# Fitting a helical minibinder to YjcF

A phenylalanine on a loop of YjcF, a bacterial acetyltransferase of the GNAT family, sits among the side chains of two helices from a 74-residue designed binder. Around it lie prolines, tyrosines and a scattering of charges.

The target sequence: MKKTSNKSASLTQPTPNVRSKAHYQVKQVRWDSSEAVAIRQVRIAVFVEEQNVPREEEFDAIDPHAYHVVAYDANGQPCGTGRLYPDPFHPEWARIGRMAVLRGARGTGCGAAVMRALLAEAWKQGFRTVVLSAQVHAIGFYQRFGFVPYGAHYLDVNIPHQSMKLVMTHKPDEA

The starting binder: NLTPEEMIKIIKEHLKELEGFKENDYIREQKAVYENGLKELEAGEASPKAKEELNEYIKYFPTFAELMKEMEAQ

Backbone model:
């Protein structure tokens, strides 16, 4: 099956807000805590089960060292996640990856809440440039945050990807 | 600034070096950037923006390769 790259840097199908405003509470979750099960549950549901990424390829050596967030819905259930870490290609930049939103939470602002939290943390850590690899169908979502195409288009196990970059000139809005 | 011919030579050398790494997301992305860039350069179709971006990947490649070696050692 897939070799996982579209999961490390790719976002699954976060949809644009469609006027329905659900409130999500986004919090940091440490990889070495009992709450990390929420990260694993969301990523397994989206990447492994929905997108057929082999389970052994979904989790990687970045996970223990990345900053992770989880979005929780009004019932306290995890519904979205993403991670932030220094970019392997440009070490002064931050990379966002493993953006995942459960199918039932798409189009309700969950992905935007995750993104705002990660961008706020990147700024707090001193980063001003943020990069990611977007699944092509999700480019429009990232463009609304100011990401623009950068680097390559490529297929990773039959899923088209586009690298994107954001330069933050102002402190981003907090989630 | 590197000429297109210089970029082609360097990219081919880096692609050969990348063959020695275990596959992961970052190795695959680096190869894709280089393979697409090489195709455009050899066809004489690389835009100035594309060449500028390739030059940055070339510039940081030694740092990238060192990080990939460290990740394999874990």
């Amino acid at each position: 099956m897939k070799k996982t790259s579209n999961k490390s840097a790719s976002l699954t199908q976060p949809t644009p807000n469609v006027r329905s405003k659900a409130h999500y509470q986004v919090k940091q979750v440490r990889w070495d805590s009992s709450e990390a099960v929420a990260i694993r549950q969301v990523r397994i549901a989206v990447f492994v089960e929905e997108q057929n990424v082999p389970r052994e390829e979904e989790f990687d050596a970045i996970d223990p060292h990345a900053y992770h967030v989880v979005a929780y819905d009004a019932n306290g259930q995890p519904c979205g996640t993403g991670r932030l870490y220094p970019d392997p290609f440009h070490p002064e930049w931050a990379r966002i990856g493993r953006m995942a939103v459960l199918r039932g939470a798409r189009g309700t602002g969950c992905g935007a809440a995750v993104m705002r939290a990660l961008l706020a943390e990147a700024w707090k850590q001193g980063f001003r440039t943020v990069v990611l690899s977007a699944q092509v169908h999700a480019i429009g979502f990232y463009q609304r945050f100011g990401f623009v195409p950068y680097g390559a288009h490529y297929l990773d196990v039959n899923i088209p990807h586009q690298s994107m970059k954001l330069v933050m000139t102002h402190k981003p809005d907090e989630a | 600034n590197l000429t297109p011919e210089e970029m082609i030579k360097i990219i081919k050398e880096h692609l050969k070096e990348l063959e020695g790494f275990k596959e992961n997301d970052y190795i695959r992305e680096q190869k894709a950037v280089y393979e697409n860039g090489l195709k455009e350069l050899e066809a004489g179709e690389a835009s100035p923006k594309a060449k500028e971006e390739l030059n940055e990947y070339i510039k940081y490649f030694p740092t990238f390769a060192e990080l990939m070696k460290e990740m394999e050692a874990q």

That phenylalanine is the target's Phe89. The binder's helix 2 meets it with Tyr26, Glu29 and Gln30, and helix 3 with Tyr57 and Phe64. Each mutant below is compared with the parent sequence, meaning the best design up to that point. All structures and effects come from computation, with no experiment behind them.

## Helix 2 and the charged patch

Is binding tighter or looser after R28N, E56K and F64M? Much looser, in the prediction. In the parent, the binder's Arg28 forms a salt bridge with the target's Asp156, its Phe64 rests on Pro88 and Phe89, and its Glu56 only grazes the target. The mutant has no reliable docked structure. Losing a charge pair and an aromatic ring could both matter, but the effects cannot be separated.

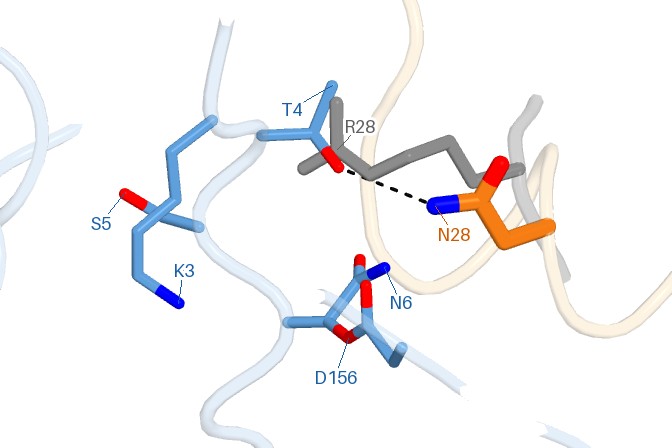
R28N near the target's Asp156 and Ser5, with the old side chain in gray, the new one in orange and target residues in blue. In every panel, a dashed line is a polar contact in that particular model; the text goes by what most predictions agree on, which may be fewer bonds.

Does D25E sacrifice binding strength? No, predicted strength improves, and this mutant becomes the parent sequence. Like the aspartate before it, the binder's Glu25 pairs with the target's Arg98 while lying near the like-charged Asp60. The contacts alone do not explain the gain, though an extra methylene may let the carboxylate settle more comfortably between the two.

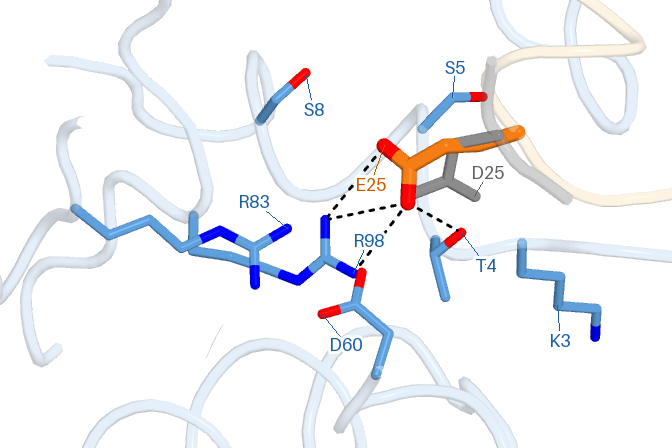
D25E with the target's Asp60, Arg83 and Arg98.

Do Y26F and R28M give the target a stronger partner? No, a far weaker one is predicted. The binder's Phe26 still lies against the target's Ile62, Tyr85 and Pro88, but it has no hydroxyl to hydrogen bond with Tyr85 and loses touch with Phe89. Uncharged Met28 gives up the Asp156 salt bridge and merely brushes Ser5. Either loss could be costly.

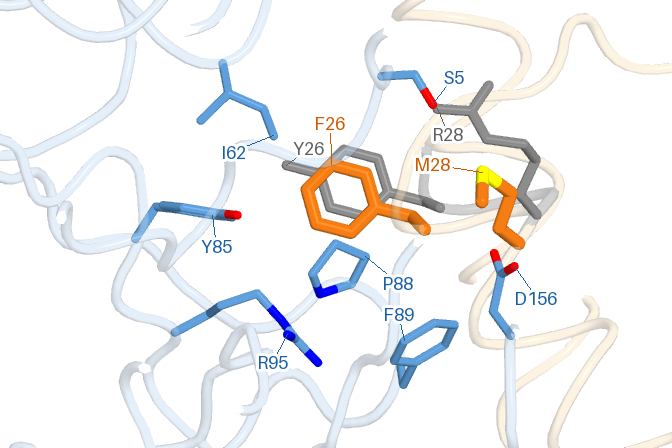
Y26F and R28M with the target's Ile62, Tyr85, Pro88, Phe89 and Asp156.

## Around Tyr154 and the proline loop

Are A32R and Y60L expected to increase affinity? No, little change is expected, and the parent stays. The binder's Arg32 sits on the target's Tyr154 as alanine did, and Leu60 takes over the tyrosine's contacts with His90 and Pro91. Elsewhere, the binder's Glu29 loses its contacts with Tyr154 and Ser163, and its Asn36 loses a hydrogen bond to the His153 backbone, at no apparent net cost.

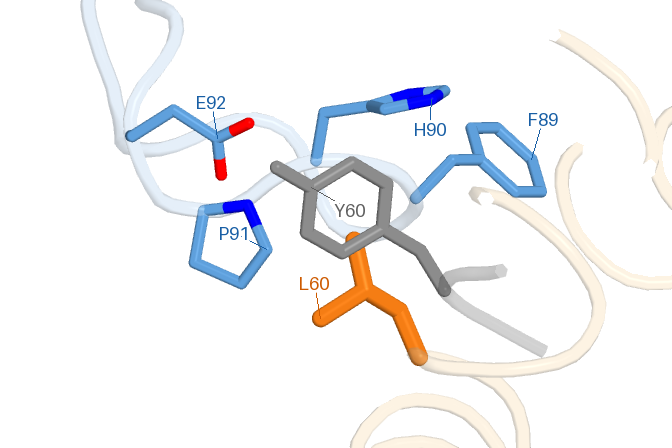
Y60L beside the target's His90, Pro91 and Glu92.

Is the mutant with E29V and E56G a stronger binder than the parent? Yes, it is modelled as stronger, and both mutations carry forward. The binder's Val29 keeps the packing on the target's Phe89 and Tyr154, while giving up a salt bridge to Arg95 and hydrogen bonds to Tyr154 and Ser163. Position 56 stays marginal, and the Asn36 hydrogen bond goes too. These losses do not explain a gain. Perhaps the polar contacts barely repay the cost of pulling glutamate out of water, or perhaps removing Glu56 helps.

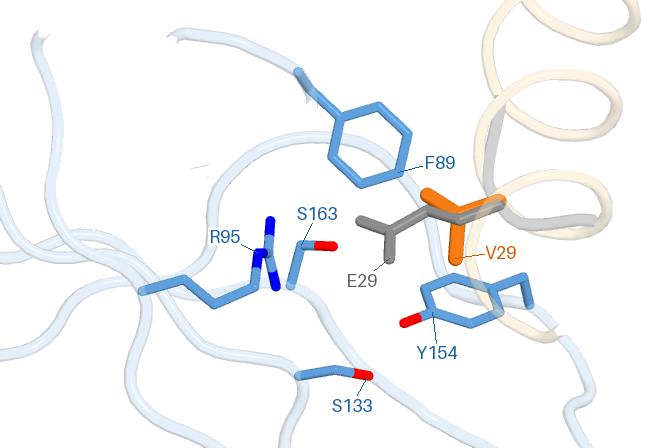
E29V among the target's Phe89, Arg95, Tyr154 and Ser163.

If the parent acquires L67P, which way does binding move? Sharply downward, the model says. The binder's Leu67 covers the target's Pro88, and with proline there no convincing complex emerges. Proline lacks the amide hydrogen that a helix needs, so it probably distorts helix 3 as well as shortening the side chain.

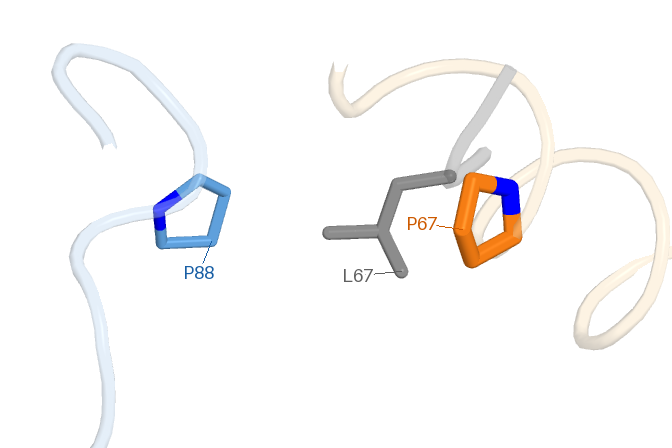
L67P near the target's Pro88, with the mutant laid onto the parent's pose.

## Position 25 and helix 3

Is binding tighter or looser after E25D, F64M and Q74M? Far looser, by prediction, with no dependable placement on the target. The binder gives up the Phe64 ring on the target's Pro88 and Phe89, and changes the terminal Gln74 that touches Ala61. Asp25 was compatible with docking in the starting design, so suspicion leans toward the methionines, particularly Met64, which also appeared in an earlier poorly docked mutant.

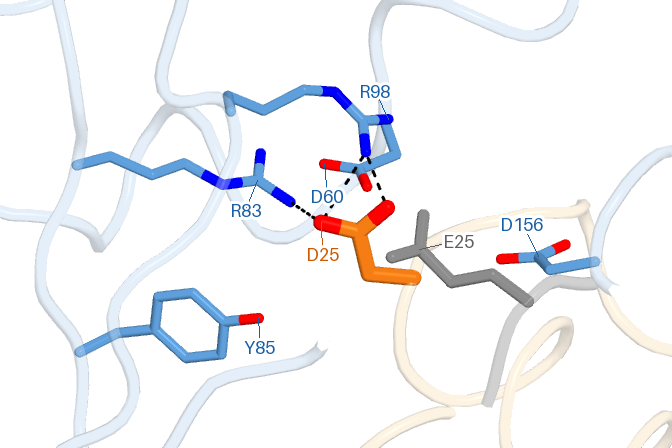
E25D with the target's Asp60, Arg83 and Arg98.

Do E25N, V29M and G56Y sacrifice binding strength? Yes, a great deal of predicted strength is lost, and the binder's position becomes uncertain. Its Asn25 has no charge to offer the target's Arg98. Met29 brings a longer chain to Phe89 and Tyr154, and Tyr56 adds a ring where glycine hardly met the target. Lost charge and crowding are both plausible causes.

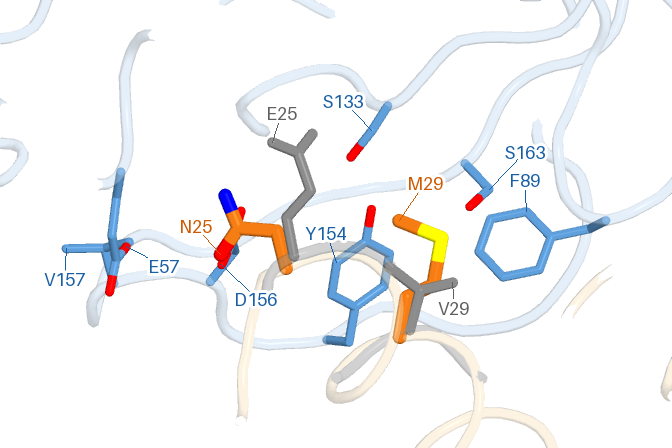
V29M and E25N laid onto the parent's pose, near the target's Phe89, Tyr154 and Asp156.

Do E25Q, G56E and L67I make a stronger partner for the target? No, the computed partner is much weaker, with no settled binding mode. The binder's Gln25 keeps glutamate's shape but cannot form the salt bridge with the target's Arg98. Glu56 restores a residue that earlier parents tolerated, and Ile67 alters the side chain facing Pro88.

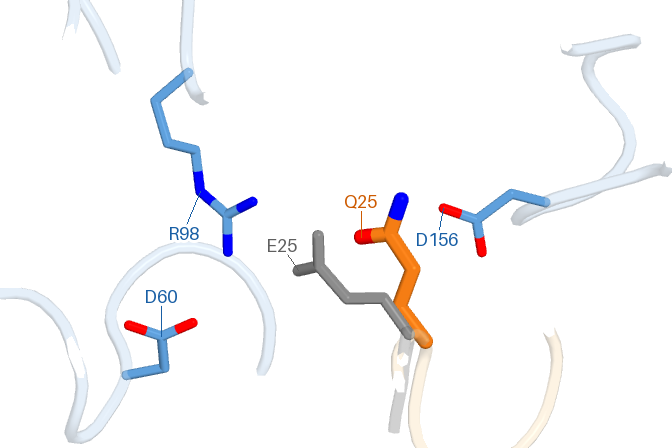
E25Q laid onto the parent's pose, with the target's Asp60, Arg98 and Asp156.

Is L67I alone expected to increase affinity? No real change is expected, so leucine stays. The binder's Ile67 covers the target's Pro88 as leucine does, and its Thr63 picks up a contact with Pro91. Either aliphatic side chain seems to serve, which points toward Gln25 or Glu56 as the trouble in the previous mutant.

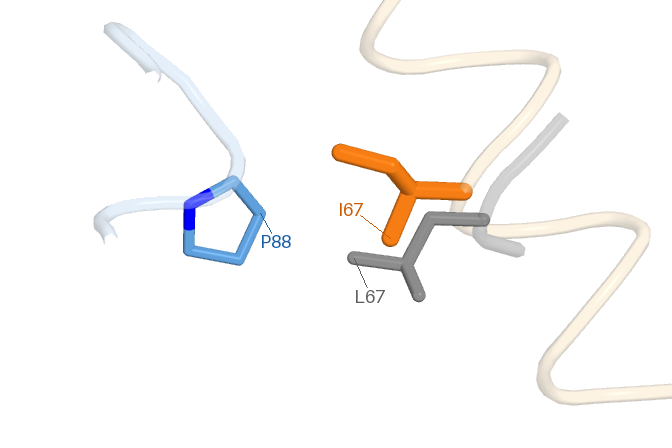
L67I against the target's Pro88.

## Arg28 and the aromatic side chains

Is the mutant with R28H, Y57F and Y60F a stronger binder? No, it is predicted to be far weaker and cannot be placed with confidence. In this parent, the binder's Arg28 bridges the target's Glu57 and Asp156, a job that short, mostly neutral histidine is poorly equipped for. The binder's Tyr57 packs against Phe89, His90 and Tyr150, and its Tyr60 hydrogen bonds to Glu92. Both lose their hydroxyls, so histidine may not be solely responsible.

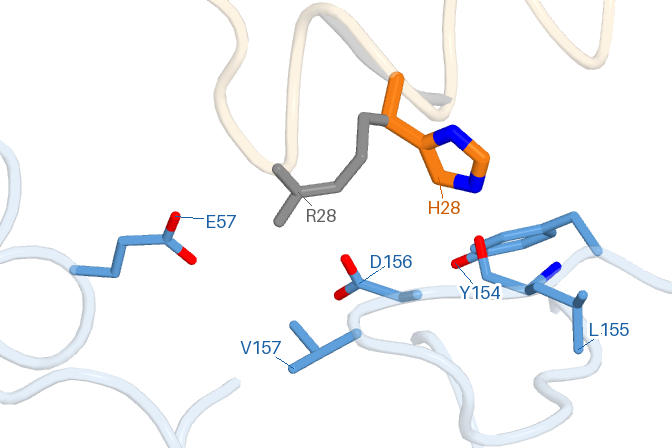
R28H laid onto the parent's pose, near the target's Glu57 and Asp156.

Suppose the parent acquires R28K and F64Y: where does binding go? Most likely a long way down, since the model finds no trustworthy complex. The binder's Lys28 keeps the charge, but lacks the broad guanidinium group that engages the target's Glu57 and Asp156 together. Tyr64 adds a hydroxyl to a nonpolar contact with Pro88 and Phe89. At least one of these conservative-looking changes appears to be poorly tolerated.

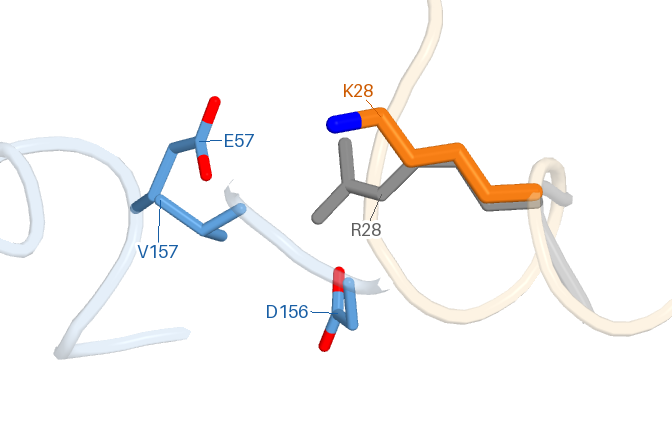
R28K laid onto the parent's pose, with the target's Glu57, Asp156 and Val157.

## Phe89 and its surroundings

Is binding tighter or looser after V29E, Q30M and A65V? Tighter, as modelled, and this becomes the parent sequence. The binder's restored Glu29 regains the salt bridge to the target's Arg95 and the hydrogen bond to Ser163, while still packing on Phe89 and Tyr154. Met30 replaces glutamine against Phe89, where a less polar chain may suit the ring. Position 65 makes no lasting contact before or after. Position 29 has now changed in both directions within improved mutants, so the accompanying mutations may matter more.

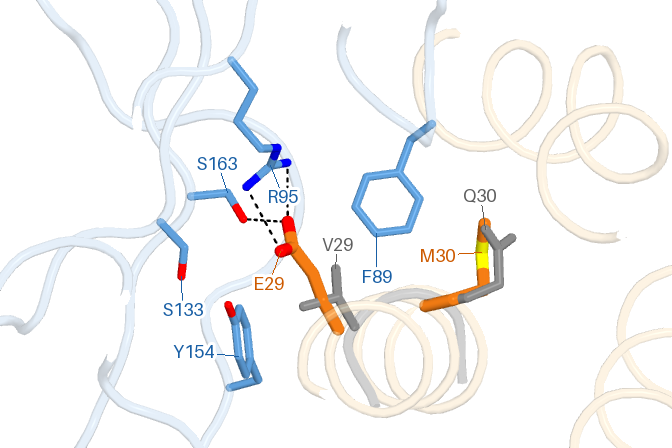
V29E and Q30M with the target's Phe89, Arg95, Tyr154 and Ser163.

Does E25A sacrifice binding strength? Yes, predicted strength falls. The binder's Ala25 loses the salt bridge to the target's Arg98 and only skims Tyr154 and Asp156, while its Met71 slips off Ile62. This single mutation suggests that the acid is worth having despite repulsion from the target's Asp60.

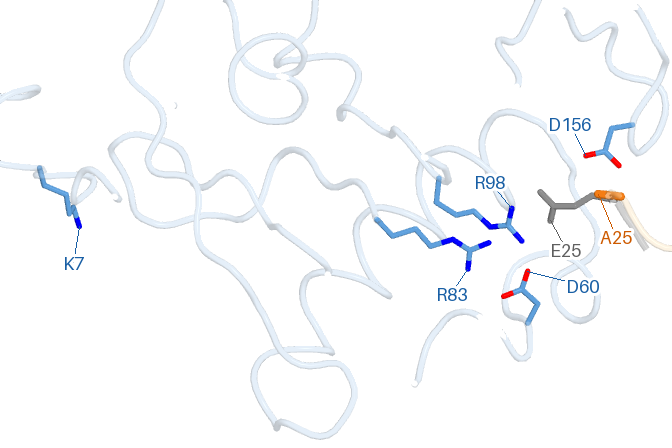
E25A with the target's Asp60, Arg98 and Asp156.

Does the target gain a stronger partner from M30S, E53D and F64L? No, a much weaker one is predicted. All three shrink binder side chains. Ser30 scarcely reaches the target's Phe89, Asp53 still touches Tyr150 but loses the hydrogen bond to the Gly151 backbone, and Leu64 keeps Phe89 but lets go of Pro88. The binder's Tyr57 also leaves Tyr150. New contacts from its Tyr60 to Phe89 and its Leu67 to Ile62 apparently cannot compensate.

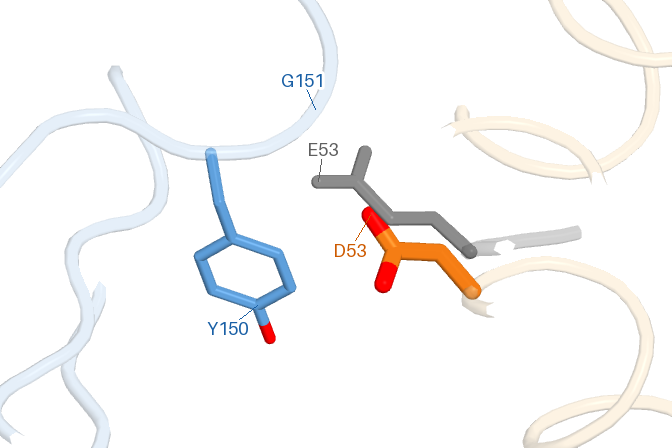
E53D beside the target's Tyr150 and Gly151.

## The helix 2 face near Tyr154

Is A32K expected to increase affinity? No, a decrease is expected. The binder's Lys32 keeps alanine's contact with the target's Tyr154 and also reaches Asp156, though without a salt bridge. The contacts leave the drop unexplained. Arginine was tolerated here alongside Y60L, so size or charge alone is not an obvious answer.

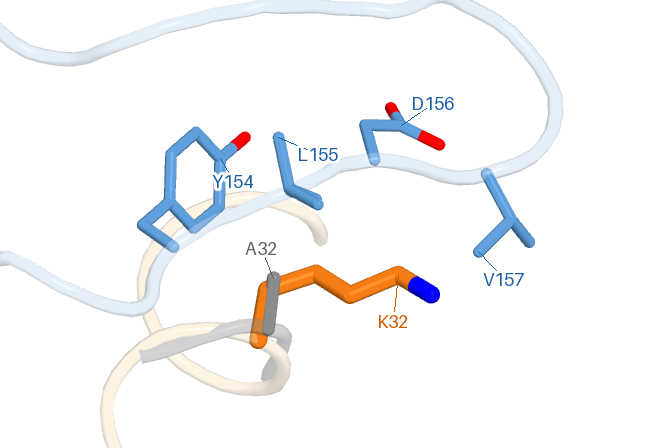
A32K with the target's Tyr154 and Asp156.

Is the mutant with E25Y, E29D and L67I a stronger binder than the parent? No, it is modelled as far weaker, and it docks differently. The binder's Tyr25 leaves the target's Arg98 for Gln51 and His137. Asp29 trades Phe89, Arg95, Tyr154 and Ser163 for Arg106 and His137, and Ile67 moves from Pro88 to the fringe of Tyr154 and Val157. Since L67I alone was neutral, the changes to the two glutamates are the likelier cause.

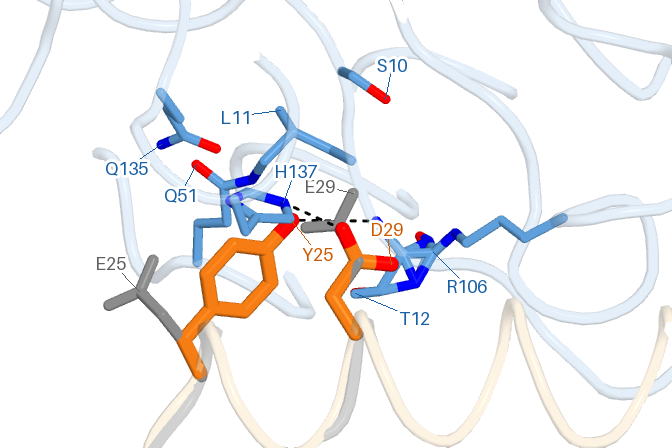
E25Y and E29D near the target's Gln51, Arg106 and His137, with the old binder laid onto the new pose.

## What the YjcF surface asks for

The best design overall is the parent produced by V29E, Q30M and A65V. It differs from the start by D25E, Q30M, E56G and A65V, is predicted to bind far better, and has a confidently modelled interface.

Its sequence: NLTPEEMIKIIKEHLKELEGFKENEYIREMKAVYENGLKELEAGEASPKAKEELNGYIKYFPTFVELMKEMEAQ

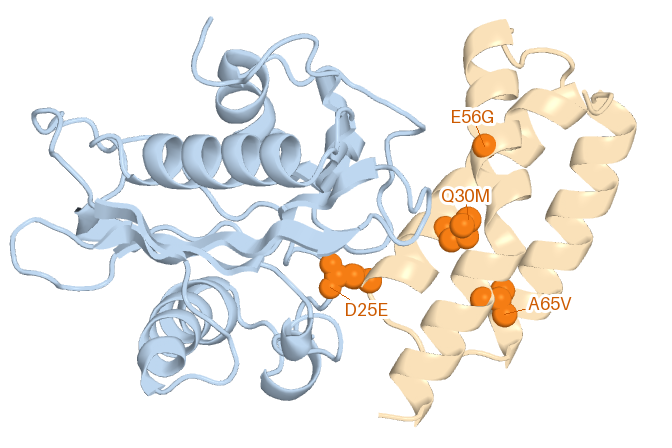
The final complex, with the target in pale blue, the binder in pale orange and side chains that differ from the start as orange spheres.

The predictions favor a largely aromatic and nonpolar grip on the target's loop from Pro88 to Pro91, supplied by the binder's Tyr26, Met30, Tyr57, Phe64 and a leucine or isoleucine at 67. Tyr26 also hydrogen bonds to the target's Arg83 and Tyr85. Binder position 60 seems to accept tyrosine or leucine, and position 29 glutamate or valine.

Around that core, they favor the binder's Glu25 facing Arg98, its Arg28 facing Glu57 and Asp156, Ala32 against Tyr154, and Glu53 reaching the Gly151 backbone. The evidence is clearest for Glu25. Every mutant that replaces Arg28 or Phe64 fares much worse, but each carries other mutations too.

The predictions argue against an uncharged residue at binder position 25, lysine at 32 and proline at 67, and, more tentatively, against shrinking the side chains that surround the target's Phe89.